Reading a nanobody interface, swap by swap

The starting design is a 125-residue nanobody that sits mainly on strands of its target, a DUF6916 family protein from Methylovulum miyakonense. Nothing here is measured: structures and outcomes alike are computed predictions.

Target: MLDTVCAQNFNPHIGKACRLSHPDGLSFDLVIDSVTETPKLQRPQDIRTPFSVLLTGDLTASFHLGTFTIEVDGATFLSDVYIERVAPPWGLEPDKAFYQIIFN

Starting nanobody: QVQLVESGGGSVQAGGSLRLSCAASGQTSSLYIFGWFRQAPGKEREGVAALSPRFGSTYYADSVKGRFTVSLDNAKNTVYLQMNSLKPEDTALYYCAAKTSDLLSEDSFSNFDYWGQGTQVTVSA

Structure prediction before any mutation:
């Protein structure tokens, strides 16, 4: 379930290719680039440290947003993941497409 | 069924502003993305702006980025396109559109399920 996913679940996959599949039948190939934890004020009901995942692809990887199933190493890793295109992070190559997943 | 009705088009001089409205009615709870498109005479229809209300995300074509703003008034089920610093090349028939899929891609920008009839925008030099 997405509410129990933590940054450590992504760590083994950093640097790996992944395939994003959409219910419309389209798919896109990206690379899992990095995972960044974003700690916030903890509350008694918080179940994980918030984090974000940066993914990269060719500029020909051409979607702006959607909810996908993510495959890594030929197997389903996560389902129902919202992924959005973002501007290149400061200092990174502008000739790639950058995408972000936020887990709060 | 969903119906979309555009309004707010008209004539303006370059540098001016217009706000387009798109009133949505029917079973609007199934809609994931609203979009604005335009078609100039002799050209293909192109995507201008899109909004994903549930995720709060917006997208703009490079040609309008910084000049146009898309927004939604949930209470009125009305999508707006605020067009500032208008140029003659913005002259087109503008369409509101909506889709039941949450995928917005370059290739599928025009694969919207519901379309309005269009409202004319004319920008004179």
């Amino acid at each position: 379930m997405l509410d129990t996913v933590c940054a450590q679940n992504f760590n083994p996959h950093i640097g790996k290719a992944c395939r994003l599949s959409h219910p419309d039948g389209l798919s896109f190939d990206l690379v899992i680039d990095s995972v960044t934890e974003t700690p916030k004020l903890q509350r008694p009901q918080d179940i994980r440290t918030p984090f974000s995942v940066l993914l990269t692809g060719d500029l020909t990887a051409s979607f702006h947003l959607g909810t996908f199933t993510i495959e890594v190493d030929g197997a389903t890793f996560l389902s129902d993941v919202y992924i959005e295109r973002v501007a290149p992070p400061w200092g990174l190559e502008p000739d790639k497409a950058f995408y972000q997943i936020i887990f709060n | 069924q969903v119906q979309l009705v555009e309004s707010g088009g008209g004539s303006v001089q370059a540098g001016g502003s217009l706000r387009l409205s798109c009133a949505a009615s029917g079973q609007t709870s199934s809609l994931y993305i609203f979009g604005w498109f335009r078609q100039a005479p002799g050209k293909e229809r192109e995507g201008v702006a899109a909004l994903s209300p549930r995720f709060g995300s917006t997208y703009y074509a490079d040609s309008v980025k910084g000049r146009f703003t898309v927004s939604l008034d949930n209470a009125k089920n009305t999508v707006y396109l605020q067009m500032n610093s208008l140029k003659p090349e913005d002259t087109a028939l503008y369409y509101c559109a909506a889709k039941t899929s949450d995928l917005l891609s370059e290739d599928s920008f025009s694969n919207f399920d519901y379309w309005g009839q269009g409202t004319q925008v004319t920008v004179s030099a």

Numbering runs sequentially along each chain, with no antibody scheme. The binder's CDR3 loop makes most of the contacts, laying Ser101 through Glu106 against the target around His22 and from Ser62 to Phe68. From CDR2, binder Phe55, Ser57 and Tyr59 reach target Tyr82, Glu84 and His64. Every swap is in the binder, and each mutant is built on and compared with the best design so far.

1. Does p.Leu104Val hurt or help binding to the target? It is predicted to hurt badly. In CDR3, Leu104 packs against target His64 and Leu65 and hydrogen-bonds to them backbone to backbone. The mutant has no reliable pose; valine, shorter and branched close to the backbone, may fit poorly.

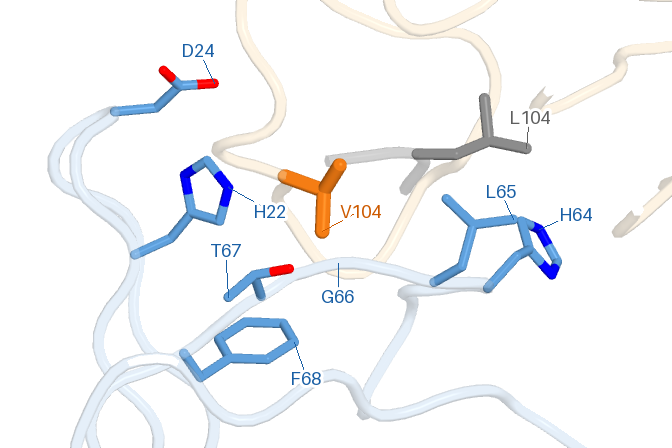
The p.Leu104Val swap overlaid on the earlier pose near target His64 and Leu65, with the old side chain gray, the new orange and target residues blue. Throughout, dashed lines are the polar contacts of just the one model drawn; the text follows the consensus of the predictions, so the two can differ.

2. Consider p.Asp102His: does it raise, lower or preserve binding? It lowers predicted binding sharply. Asp102 hydrogen-bonds to target His22 and Thr67, including the latter's backbone, and rests on Gly66 and Thr67. Histidine leaves the placement uncertain, probably because a ring cannot reproduce the compact carboxylate's bonds.

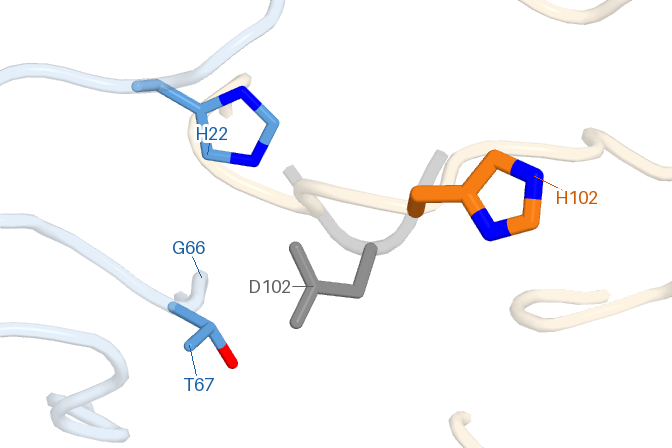
The p.Asp102His swap overlaid on the earlier pose, with target His22, Gly66 and Thr67.

3. Is p.Leu104Arg likely to hurt the interaction? Yes, the model expects severe harm. No convincing pose emerges. A long, charged side chain is presumably a poor substitute for leucine's greasy contact with target His64 and Leu65.

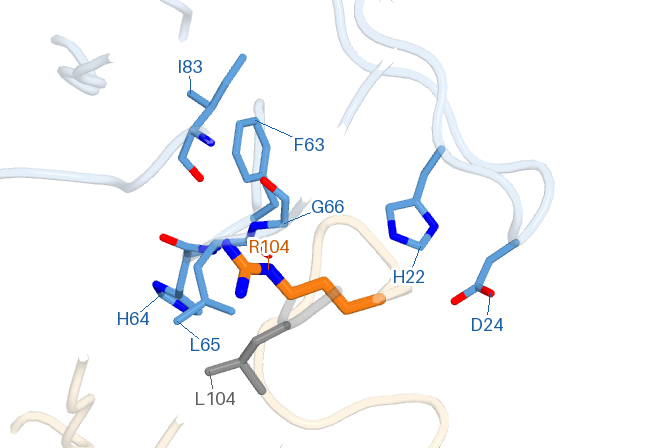
The p.Leu104Arg swap overlaid on the earlier pose, near target His64 and Leu65.

4. Would p.Leu104Phe bind any differently from the best design so far? Yes, more weakly, by prediction. Phenylalanine is hydrophobic like leucine, yet the mutant cannot be placed with confidence, suggesting that shape also matters beside target His64 and Leu65.

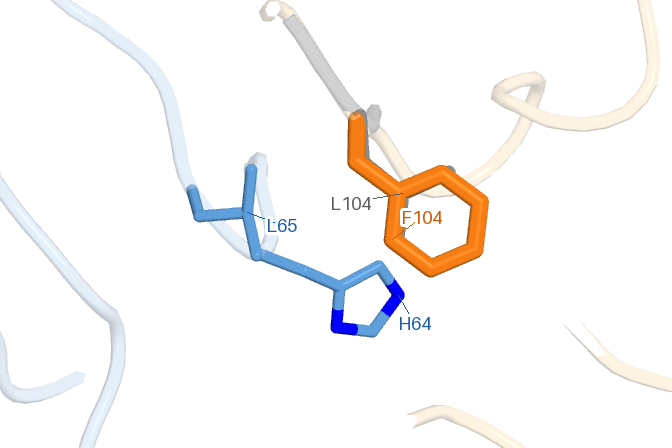
The p.Leu104Phe swap, with target His64 and Leu65.

5. Does p.Phe55Gly/p.Leu103Ser hurt or help? It hurts predicted binding greatly. Binder Phe55 lies against target Tyr82, and Leu103 against target His22, Leu26 and Phe68. Both hydrophobic side chains go and the pose becomes doubtful, but neither swap can be blamed individually.

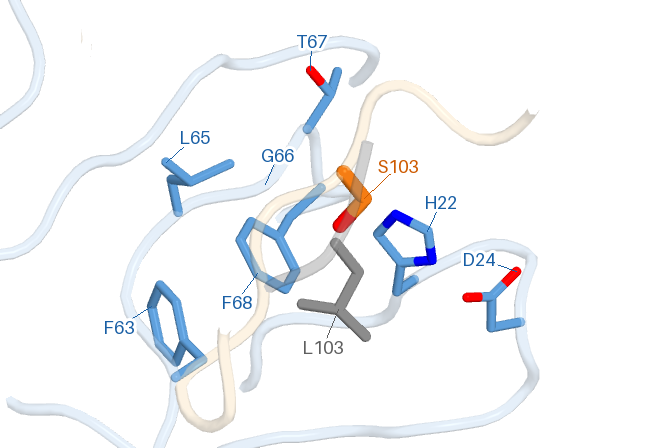
The p.Leu103Ser swap overlaid on the earlier pose, near target His22 and Phe68.

6. Consider p.Tyr59Ala: does binding rise, fall or hold? It falls steeply in the model. Tyr59 in CDR2 packs against target His64. Alanine yields no dependable pose, plausibly because its methyl group cannot cover the histidine as a ring does.

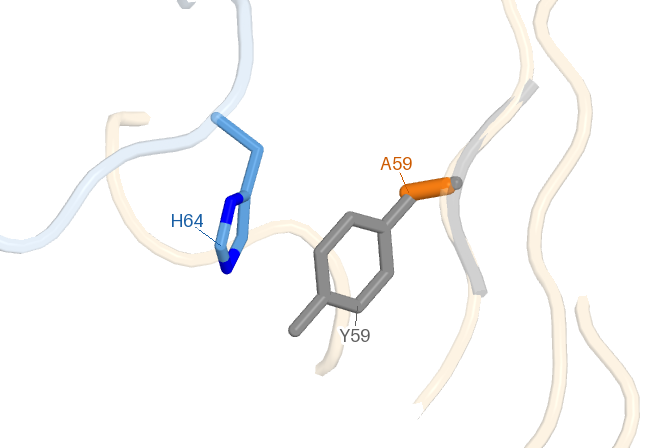
The p.Tyr59Ala swap overlaid on the earlier pose, with target His64.

7. Is p.Ile33Val likely to hurt the interaction? Yes, it is predicted to. Ile33 in CDR1 only grazes target Leu65, yet trimming one carbon leaves the pose unsettled. So light a contact hardly explains that; isoleucine may also support the binder's own loops.

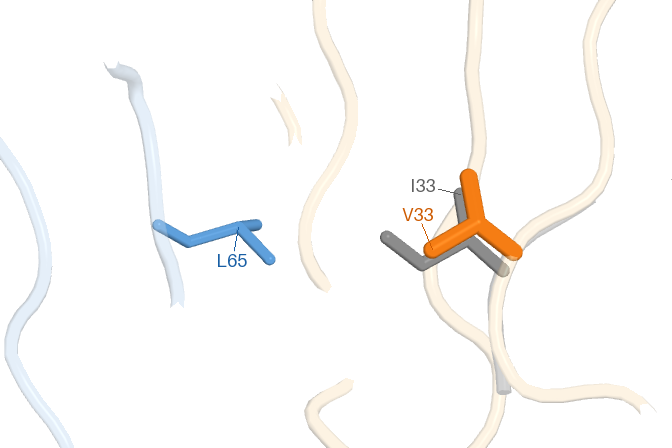
The p.Ile33Val swap, with target Leu65.

8. Would p.Ile33Arg bind any differently? Yes, it is expected to bind more weakly. This mutant also lacks a trustworthy pose, and a charge may be unwelcome where isoleucine brushes the target's nonpolar Leu65.

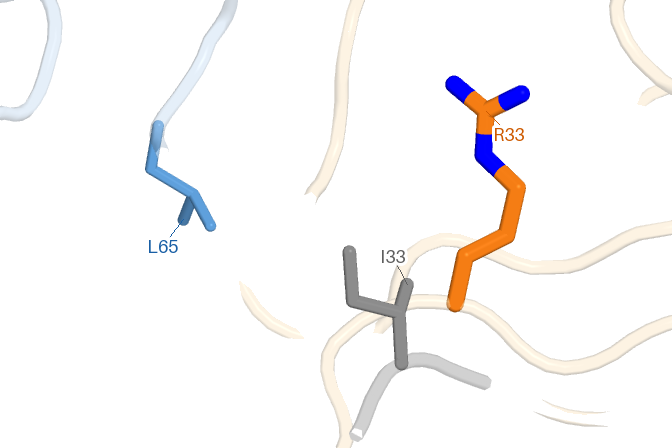
The p.Ile33Arg swap, with target Leu65.

9. Does p.Glu106Phe hurt or help? Neither, in the prediction, and it is not kept. Glu106 hydrogen-bonds to and packs on target His64, and its backbone pairs with target Ser62. Phenylalanine keeps the backbone bond and packs on both residues, perhaps offsetting the lost bond to His64.

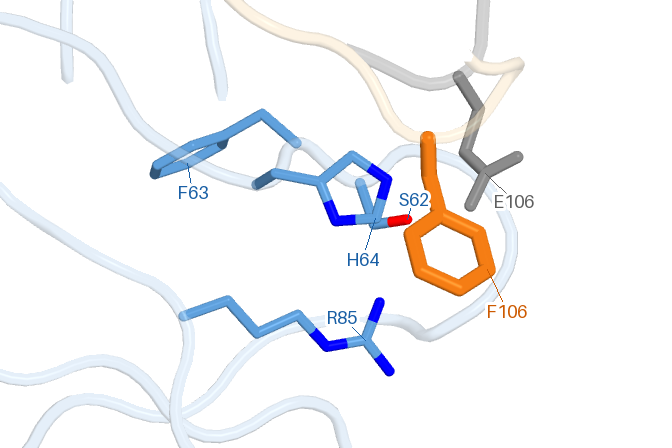
The p.Glu106Phe swap, with target Ser62, Phe63, His64 and Arg85.

10. Consider p.Tyr32Lys: does it raise, lower or preserve binding? It raises predicted binding, giving a new best design so far. Neither residue at this CDR1 position touches the target steadily, and binder Glu106 loses its backbone bond to target Ser62. The contacts do not explain the gain.

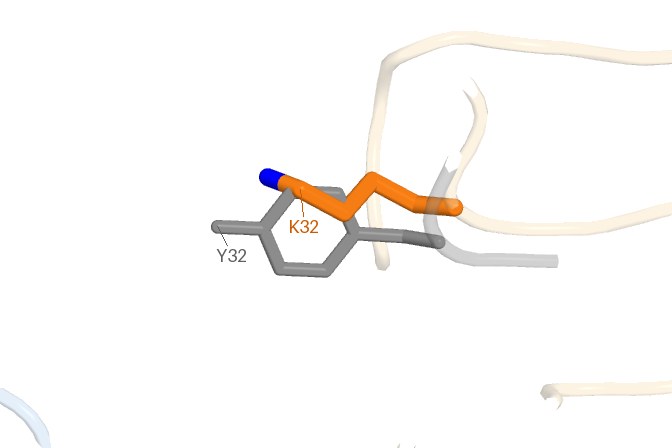
The p.Tyr32Lys swap, with no target residue close enough to draw.

11. With Lys32 in place, is p.Leu104Phe likely to hurt? Yes, and the predicted loss is large. Leucine's hold on target His64 and Leu65 again gives way to an uncertain pose, so the ring seems unsuited to either background.

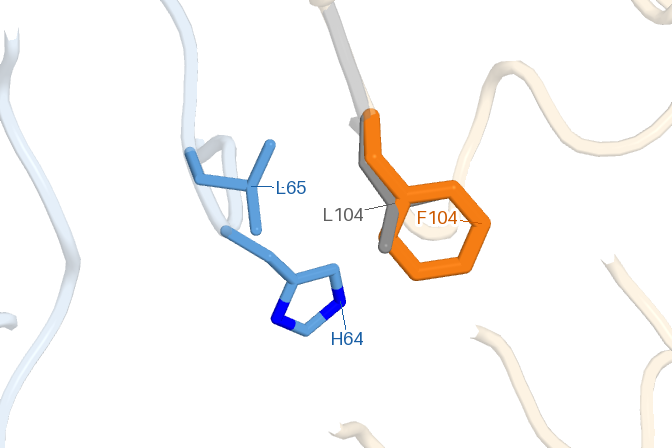
The p.Leu104Phe swap on the Lys32 design, with target His64 and Leu65.

12. Would p.Phe55Tyr/p.Asp107Leu bind any differently? Yes, more strongly in the model, and both swaps carry forward. Tyr55 packs on target Tyr82 as phenylalanine does, while CDR3 position 107 has no steady contact before or after. Binder Ser105 gains packing on target Phe28, and Glu106 regains its Ser62 backbone bond and His64 packing. CDR3 may be better seated, though neither swap can be credited alone.

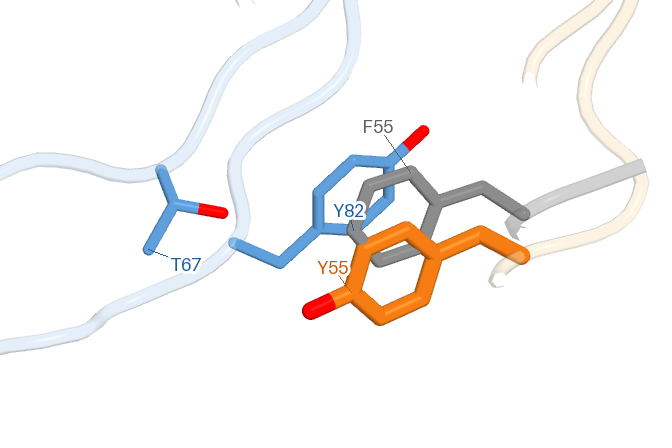
The p.Phe55Tyr swap, with target Thr67 and Tyr82.

13. Does p.Leu104Ile hurt or help? It hurts heavily, by prediction. Isoleucine keeps the backbone bonds and packing with target His64 and Leu65, but binder Glu106 loses its backbone bond to target Ser62 and its packing on Ser62 and His64. Moving the side chain's branch may shift the loop.

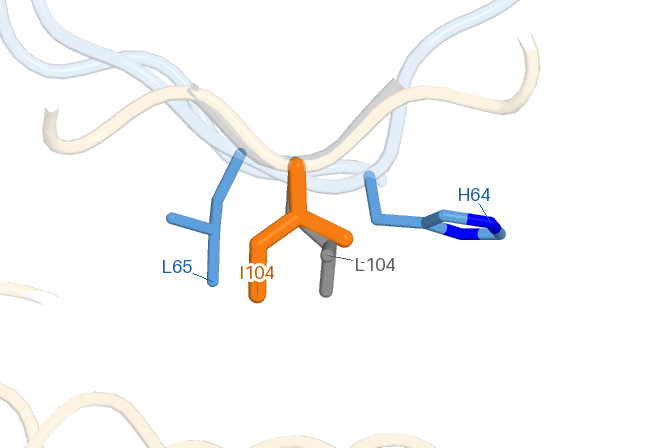
The p.Leu104Ile swap, with target His64 and Leu65.

14. Consider p.Leu104Gly: does binding rise, fall or hold? Computed binding falls a long way, and no firm pose is found. Glycine offers no side chain to target His64 and Leu65, and its flexibility may loosen the backbone pairing.

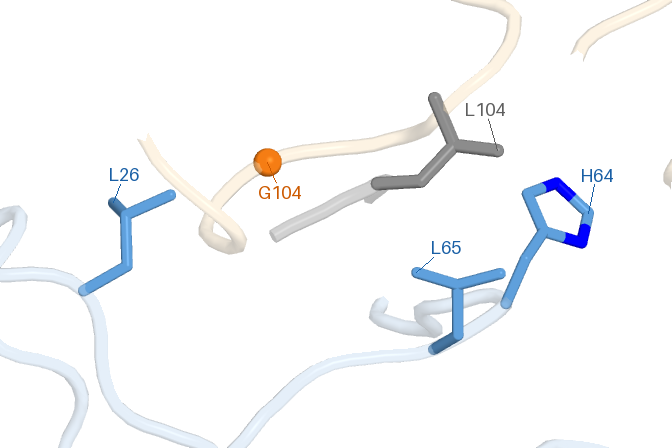
The p.Leu104Gly swap overlaid on the earlier pose, with target Leu26, His64 and Leu65.

15. Is p.Ser101His likely to hurt the interaction? Yes, it is expected to hurt a great deal. Histidine keeps serine's hydrogen bond to target Asp24 and adds packing on His22 and Asp24. Next door, binder Asp102 gains a backbone-to-backbone bond with target Thr67, but loses its other bond to that backbone, its His22 bond and its Gly66 packing. The ring probably crowds a more valuable neighbor.

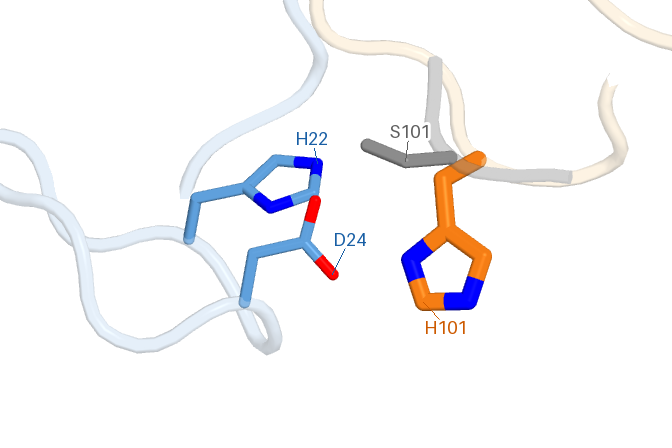
The p.Ser101His swap, with target His22 and Asp24.

16. Would p.Ser57Gly bind any differently? Yes, more strongly by prediction, and it joins the best design so far. Serine hydrogen-bonds to target Tyr82 and Glu84, whereas glycine merely skims them and Leu65; binder Ser105 also loses its packing on target Phe28. These losses cannot explain the gain, though glycine might let CDR2 bend more comfortably.

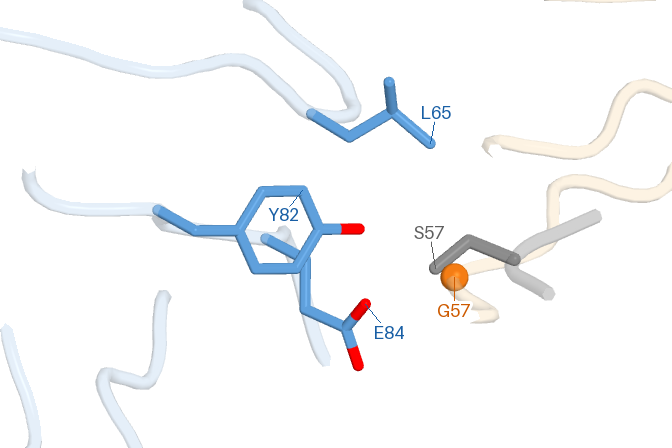
The p.Ser57Gly swap, with target Leu65, Tyr82 and Glu84.

17. Does p.Ile33Trp hurt or help? It hurts modelled binding severely. Ile33 now packs on target Leu65, and so does tryptophan. Binder Leu103 gains packing on target Phe63, and Glu106 a salt bridge to target Arg85. However, binder Leu104, Glu106 and Phe109 lose their packing on target Leu65, Ser62 and His64, respectively. The bulky ring seems to displace CDR3.

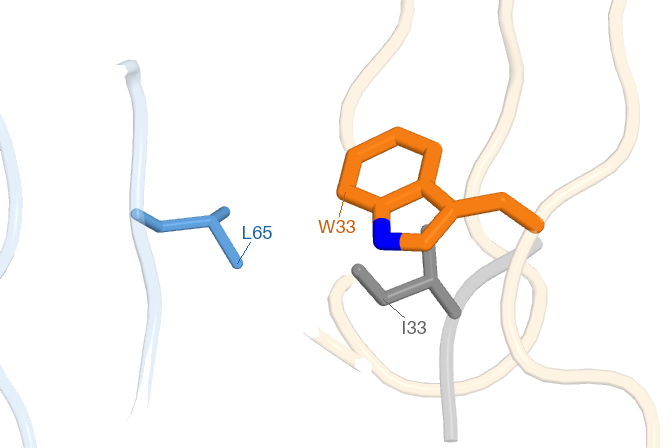
The p.Ile33Trp swap, with target Leu65.

18. Consider p.Thr58Arg/p.Ser105Gly: does it raise, lower or preserve binding? It lowers predicted binding drastically, leaving no credible pose. Thr58 in CDR2 lightly touches target Leu65 and Glu84, while Ser105 rests on target Phe63. Added bulk and charge, a looser CDR3, or both could be responsible.

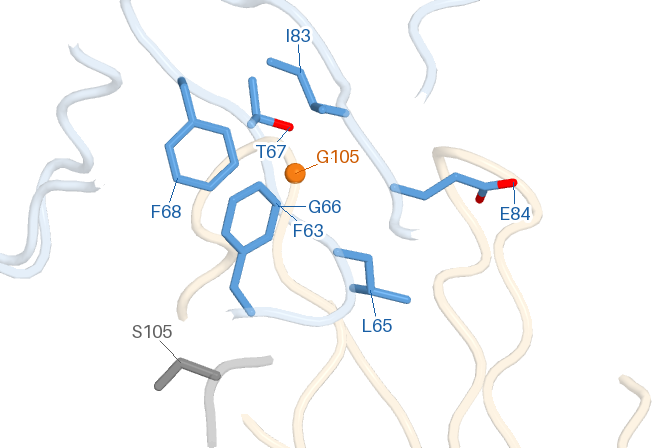
The p.Ser105Gly swap overlaid on the earlier pose, near target Phe63 and Leu65.

19. Is p.Ser105Val likely to hurt the interaction? No, predicted binding stays about the same, and serine remains. Packing on target Phe63 gives way to faint touches on Leu26, Phe28 and Ser62 through His64. Binder Glu106 loses its Ser62 contacts and its hydrogen bond to His64, which suggests some tolerance at this end of the loop.

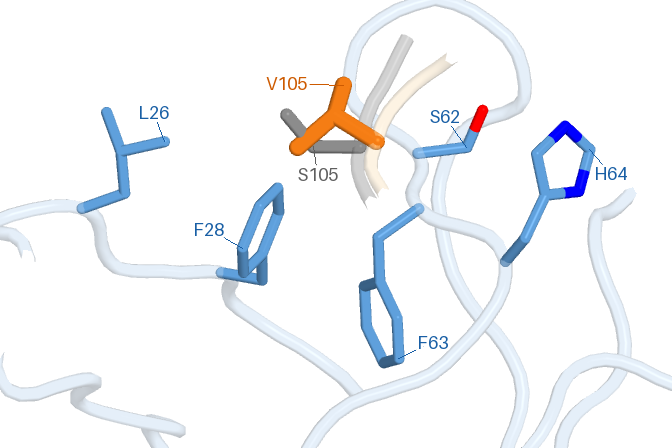
The p.Ser105Val swap, with target Leu26, Phe28, Ser62, Phe63 and His64.

The best design overall carries p.Tyr32Lys/p.Phe55Tyr/p.Ser57Gly/p.Asp107Leu. Its predicted binding is far better than the start's, and its interface is modelled with confidence.

Final nanobody: QVQLVESGGGSVQAGGSLRLSCAASGQTSSLKIFGWFRQAPGKEREGVAALSPRYGGTYYADSVKGRFTVSLDNAKNTVYLQMNSLKPEDTALYYCAAKTSDLLSELSFSNFDYWGQGTQVTVSA

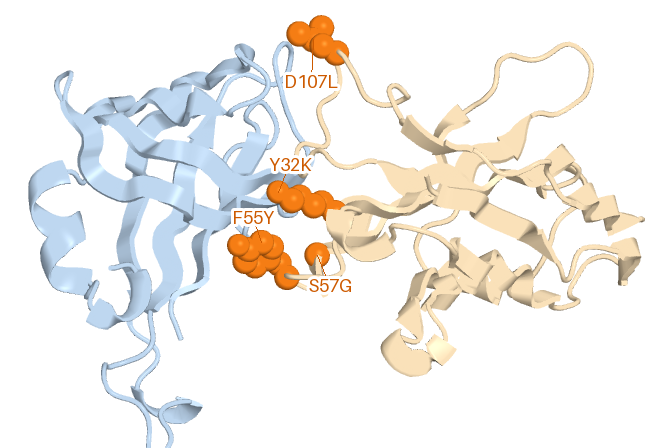
The final complex, with the target pale blue, the binder pale orange and side chains that differ from the start as orange spheres.

What does this target want? The predictions favor a CDR3 that pairs its backbone with target His64 and Leu65, using leucine at binder position 104; smaller, larger, charged and differently branched replacements all fare worse. They favor a small polar Ser101 facing target Asp24, and Asp102 bonding to target His22 and Thr67. Binder Leu103 covers target His22, Leu26, Phe28 and Phe68, although it is never swapped alone.

Around that core, the predictions favor binder Ile33 against target Leu65 and aromatic rings at the flanks: Tyr59 and the untested Phe109 on target His64, and Tyr55 on target Tyr82. Position 57 does better as glycine than as hydrogen-bonding serine, Lys32 helps without steady contact, and positions 105 and 106 allow some variation. The changes to avoid are histidine at 101 or 102, stripping the ring from 59, and shrinking, enlarging or charging 33. Added contacts do not appear to pay when they unsettle the center of CDR3.